# Fitting a helical minibinder to a MaoC-like domain

The starting design is a 79-residue minibinder that lays its first two helices, and the loop between them, across the strands and neighbouring loops of a MaoC-like domain-containing protein from Alphaproteobacteria.

Target sequence: MNAVTADRRHFEDLVVGETINLGSTLVTKEMIISFAREFDPFPFHLDEAAAKRSLLGGLASSGWQTAALTLRLLGDSFLSKIASAGGLGFSDLKWKKPVMKGDTIWATATIAELRRSRHHPNWGIVSIDLDVKNQNGQPVMSMRLANLVETRSPEDGMQAQPEQPYDVEQGGAA

Starting binder: SSIPERLMRVVNKMASEMDVDEEIKEAIEELFREIFSGERDRKKLQKLVDAIKEAARRQGKDGDLAEKYIAELDEVMKS

All structures and outcomes here are model predictions, not experimental findings. Each variant makes substitutions in the best binder so far, called the reference, and is compared with it.

## The first helix and the loop

What does N12L + V20A do? Binder Asn12 hydrogen-bonds to target Thr104 and the Gly102 backbone, while binder Val20 rests on target Thr28. The variant underperforms badly in silico and has no reliable pose. Leucine may be too bulky, or alanine too small.

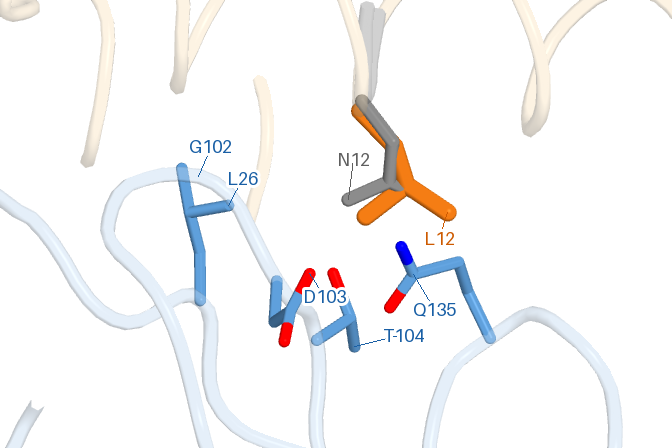
N12L overlaid on the reference pose near target Gly102, Thr104 and Gln135, with the old side chain gray, the new one orange and target residues blue. Each close-up shows one of several predicted models, with close polar atoms joined by dashes; some don't hold up in repeat predictions, and the text doesn't count them.

How does M8K + A15S + K25R + E29K fare? Binder Met8 touches target Trp106, Ala15 target Leu26 and Gly102, and Lys25 target Thr28 and Met31; binder Glu29 hydrogen-bonds to the target's Leu26 backbone. Predicted affinity is far lower, and the placement is uncertain. Lysine cannot accept that hydrogen bond, one of several possible causes.

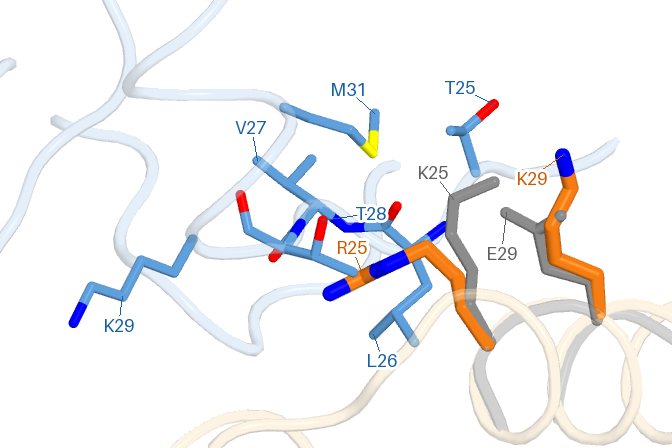
K25R and E29K overlaid on the reference pose near target Leu26, Thr28 and Met31.

What about D19E + I28F? Binder Asp19 forms salt bridges with target Lys29 and Lys101, close to the like-charged Glu48, and binder Ile28 leans on target Leu26. This variant scores below the reference, with no trustworthy pose. Charge and hydrophobic character are preserved, so the extra size may matter.

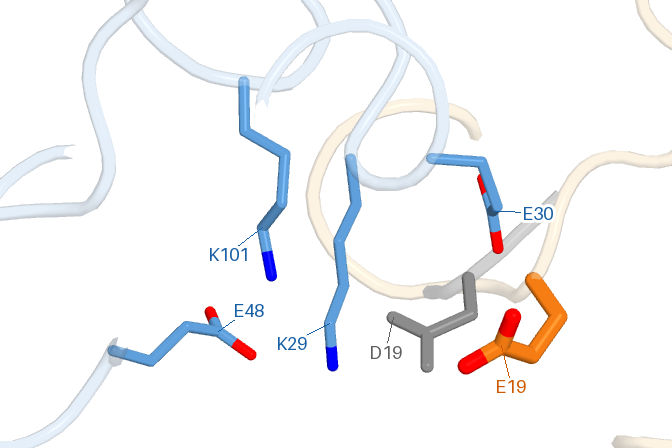
D19E beside target Lys29, Glu48 and Lys101.

Where does N12Q + S16D + V20N + E29N lead? It alters the binder's hydrogen bonders Asn12 and Glu29, its Val20 on target Thr28, and its Ser16, which grazes target Lys101 and Gly102. The calculation strongly disfavors it and cannot place it reliably. A polar replacement for valine may weaken packing, but no substitution is isolated.

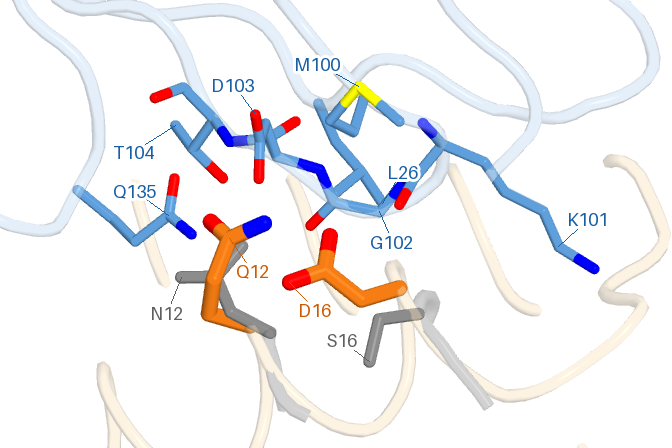
N12Q and S16D overlaid on the reference pose near target Lys101, Gly102 and Thr104.

## The face of the second helix

What follows from D19E + K25M + E29L + F36L? Besides the binder's salt-bridging Asp19, it changes Lys25 on target Thr28 and Met31, Glu29 at target Leu26, and Phe36 on target Asn21 and Trp106. It is far inferior by the score, with no dependable pose. Losing Glu29's hydrogen bond and Phe36's ring could both contribute.

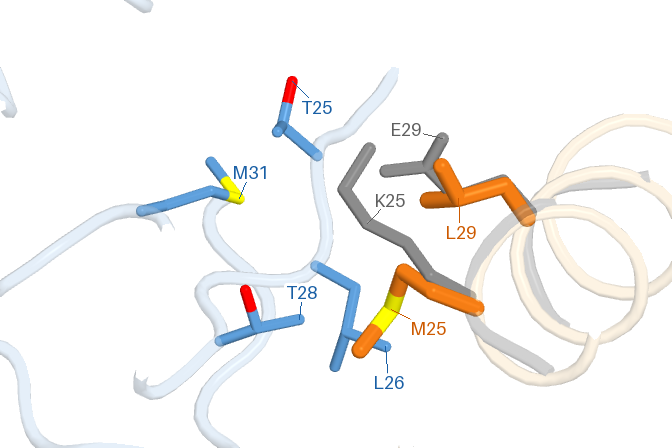
K25M and E29L overlaid on the reference pose near target Leu26, Thr28 and Met31.

How does the binder respond to A15K + I28S + F32T + F36T? Its Ala15 and Ile28 meet target Leu26, its Phe32 target Thr104, and its Phe36 target Asn21 and Trp106. Predicted affinity is much lower, and no clear binding mode emerges. Polar replacements probably strip away much of the hydrophobic face.

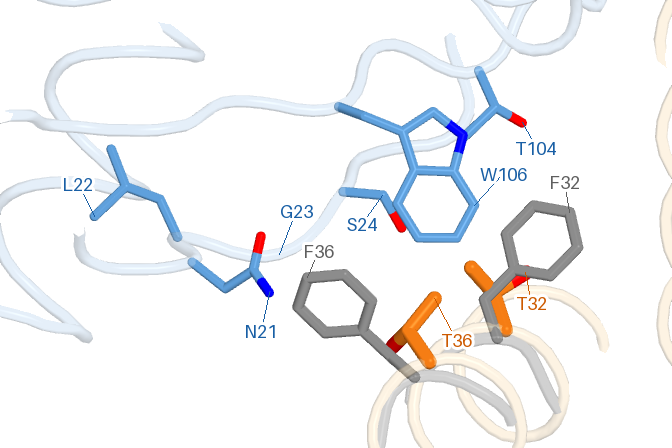
F36T and F32T overlaid on the reference pose near target Asn21, Thr104 and Trp106.

What happens with N12T + S37A? Binder Asn12 bonds to target Gly102 and Thr104 and touches Gln135, whereas binder Ser37 has no steady contact. The variant outperforms the reference by a wide margin in silico and replaces it.

Binder Thr12 keeps only the Gln135 contact, so asparagine's hydrogen bonds are dispensable here. Ala37 has no steady partner. Elsewhere, binder Lys25 reaches target Leu26, binder Glu29 packs against and hydrogen-bonds to target Thr25, and binder Glu22 no longer sits near the like-charged target Glu30. Compact threonine may let the helices settle, or alanine may stabilize the second helix.

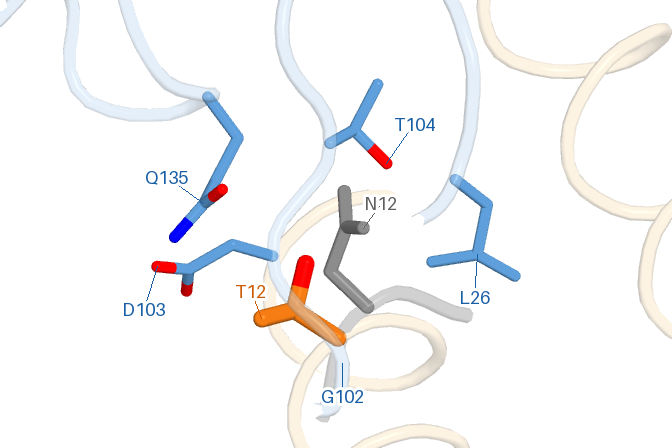
N12T beside target Gly102, Thr104 and Gln135.

## Along the target strand at Thr25 and Leu26

What comes of M18K + E29V? Binder Met18 brushes target Lys101, and binder Glu29 hydrogen-bonds to target Thr25 and the Leu26 backbone. The variant scores far below the reference, its pose unresolved. Valine cannot make those bonds, and the new lysine may repel target Lys101.

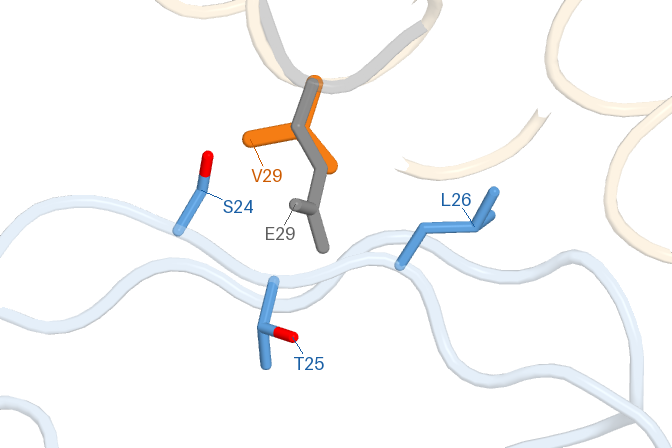
E29V overlaid on the reference pose near target Ser24, Thr25 and Leu26.

How about V20N + E29D? Binder Val20 sits on target Thr28, and binder Glu29 bonds to target Thr25 and Leu26. The pair is heavily disfavored by the calculation and yields no credible pose. Aspartate retains a carboxylate while asparagine gives up a nonpolar contact, so V20N is a suspect, though an unproven one.

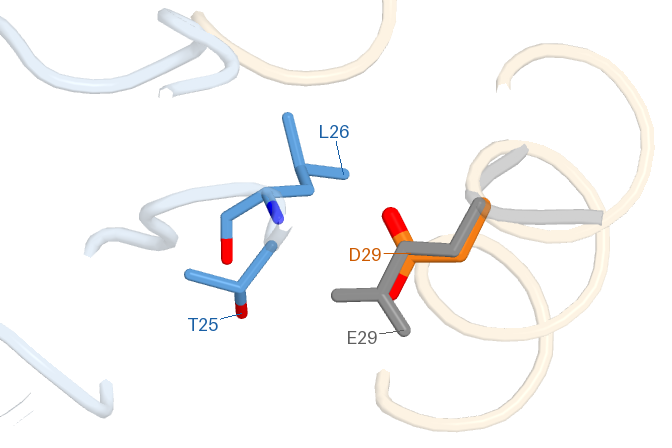
E29D overlaid on the reference pose near target Thr25 and Leu26.

What is the effect of D19S + E29K? Binder Asp19 pairs with target Lys29 and Lys101, and binder Glu29 bonds to the strand. Predicted affinity is far lower, with no settled pose. Removing either carboxylate could be responsible.

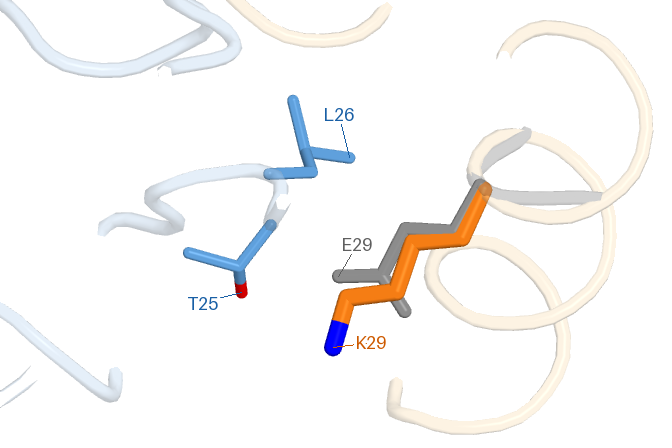
E29K overlaid on the reference pose near target Thr25 and Leu26.

What does E29D + R33N bring? Binder Glu29 engages target Thr25 and Leu26, while binder Arg33 has no steady partner. This variant is far superior by the score and becomes the reference.

Binder Asp29 gives up target Thr25 but keeps the Leu26 backbone bond. Binder Asn33 hydrogen-bonds to both the side chain and backbone of target Ser24. Binder Lys25 now bonds to target Thr25 and the Leu26 backbone, and binder Phe36 gains contact with target Ser24. Short polar side chains plausibly let the helix lie snugly along the strand. Aspartate is therefore compatible with this site, at least alongside Asn33.

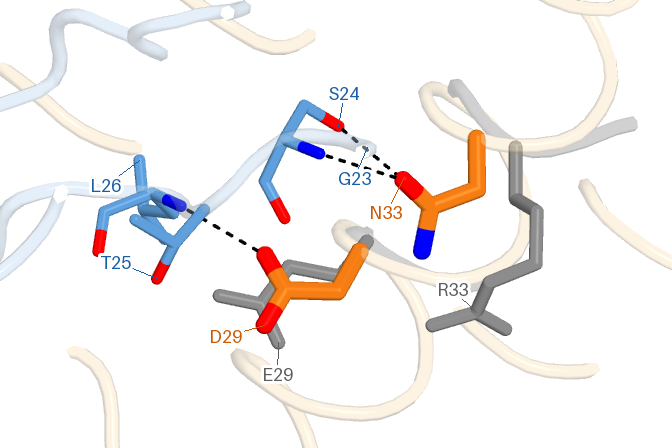
E29D and R33N beside target Ser24, Thr25 and Leu26.

## The outer surface and the central contacts

Does L48K + D62M matter? Neither binder Leu48, in the third helix, nor Asp62, in a loop, steadily touches the target. The variant scores about level with the reference, which stays. The new side chains also lack steady contacts, which probably explains the tie.

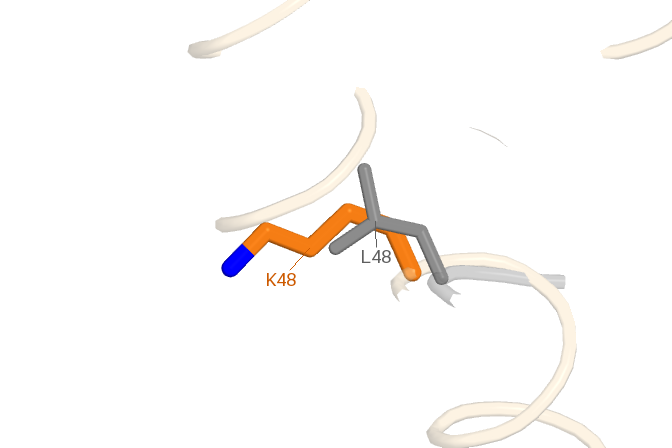
L48K, with no target residue close enough to draw.

What results from T12S + A15H + D29N + F32H? Binder Thr12 touches target Gln135, Ala15 target Leu26 and Gly102, Asp29 the target's Leu26 backbone, and Phe32 target Thr104 and Gln135. The variant greatly underperforms in silico and cannot be positioned reliably. Histidine may crowd the space that alanine fills, among other possibilities.

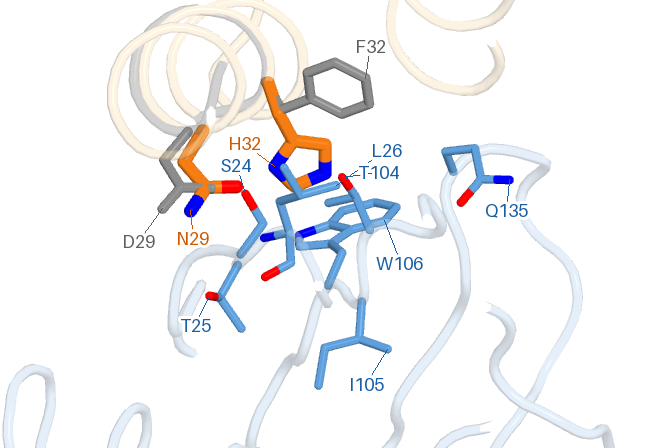
F32H and D29N overlaid on the reference pose near target Leu26, Thr104 and Gln135.

Does M14A + E34A + D64E + E67A matter? Binder Met14 and Glu34, in the first two helices, and Asp64 and Glu67, in the fourth, have no steady target contacts. Predicted affinity is higher, and all these substitutions carry forward. The new residues gain no steady contacts, although binder Val20 now also touches target Leu26. The contacts hardly explain the gain; more stable helices might.

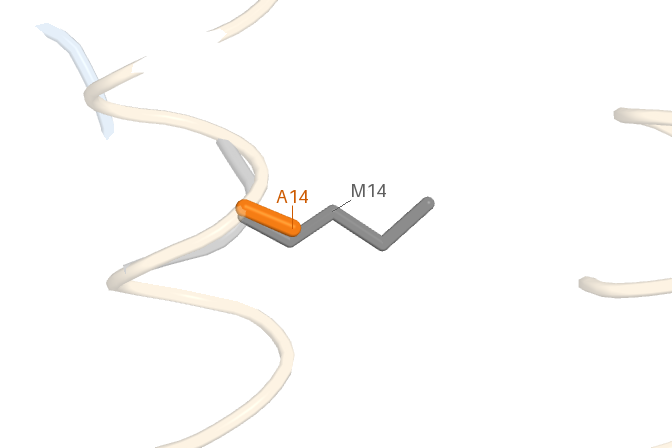
M14A, with no target residue close enough to draw.

How does D29Y + F32Y compare? Binder Asp29 touches target Thr25 and bonds to the Leu26 backbone, while binder Phe32 lies on target Thr104. By the score it is much inferior, with no convincing pose. A ring may not fit in aspartate's place, or the hydroxyl added to Phe32 may be buried without a partner.

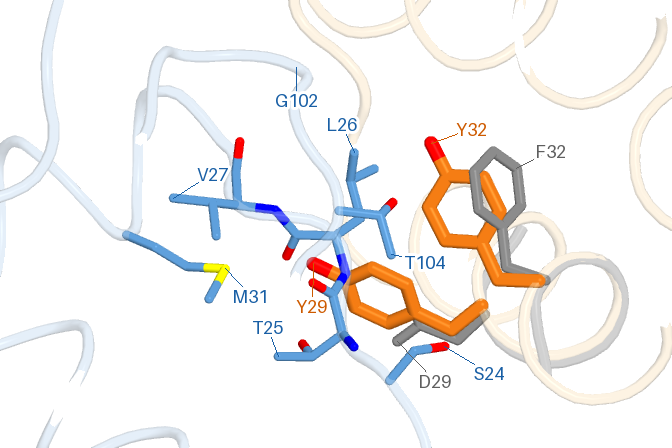
F32Y and D29Y overlaid on the reference pose near target Thr25, Leu26 and Thr104.

What happens under A15P + K25N + D29N + N33M? Binder Ala15 rests on target Leu26 and Gly102, while binder Lys25, Asp29 and Asn33 hydrogen-bond to target Thr25, Leu26 and Ser24, respectively. The calculation sharply disfavors the variant and leaves its pose in doubt. Proline probably distorts the first helix, and the other substitutions may unravel the strand's bonds to the binder.

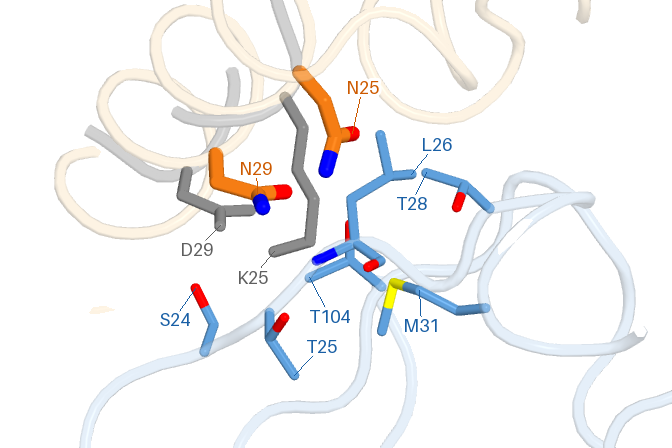
K25N and D29N overlaid on the reference pose near target Thr25, Leu26 and Thr28.

What does M8H + M18D + K25L + A37Y do? Binder Met8, Met18 and Ala37 only skim target Gln135, Lys101 and Asn21, respectively; binder Lys25 bonds to target Thr25 and lies across Leu26, Thr28 and Met31. It scores far below the reference, without a reliable pose. Leucine lacks lysine's reach and amino group, though the other substitutions could share the blame.

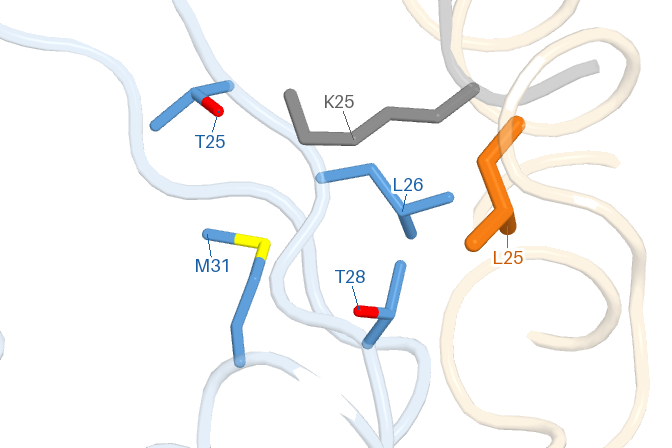
K25L overlaid on the reference pose near target Thr25, Leu26, Thr28 and Met31.

## What this target wants from a binder

The best design carries N12T + M14A + E29D + R33N + E34A + S37A + D64E + E67A. It far outperforms the start in silico, and its interface is predicted with confidence.

Final binder: SSIPERLMRVVTKAASEMDVDEEIKEAIDELFNAIFAGERDRKKLQKLVDAIKEAARRQGKDGELAAKYIAELDEVMKS

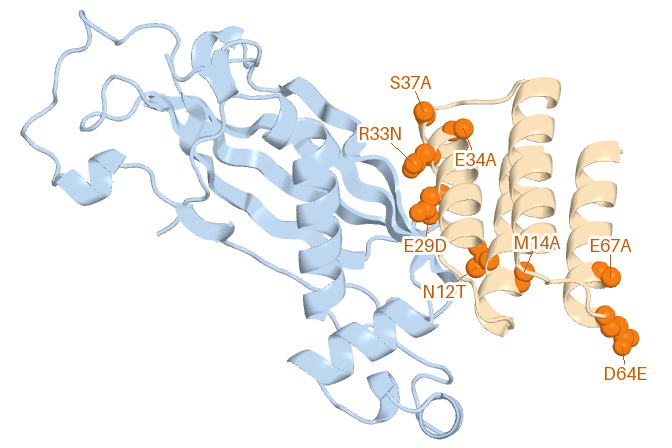
The final complex, with the target pale blue, the binder pale orange and side chains that differ from the start as orange spheres.

The predictions favor nonpolar cover for target Leu26, supplied by a small binder Ala15 and the branched Val20 and Ile28. Binder Phe32 lies on target Thr104, binder Phe36 on target Ser24 and Trp106, and a compact binder Thr12 on target Gln135.

They also favor hydrogen bonds along the target strand: a long binder Lys25 for Thr25, a short acidic binder Asp29 for the Leu26 backbone, and a binder Asn33 for Ser24. Binder Asp19's early salt bridges are not among the final contacts, so their importance is uncertain.

The calculations argue against bulk at binder position 15, polar replacements at 20, 28, 32 and 36, and loss of the lysine at 25 or the carboxylate at 29. Because substitutions always come in groups, these warnings remain inferences about individual positions.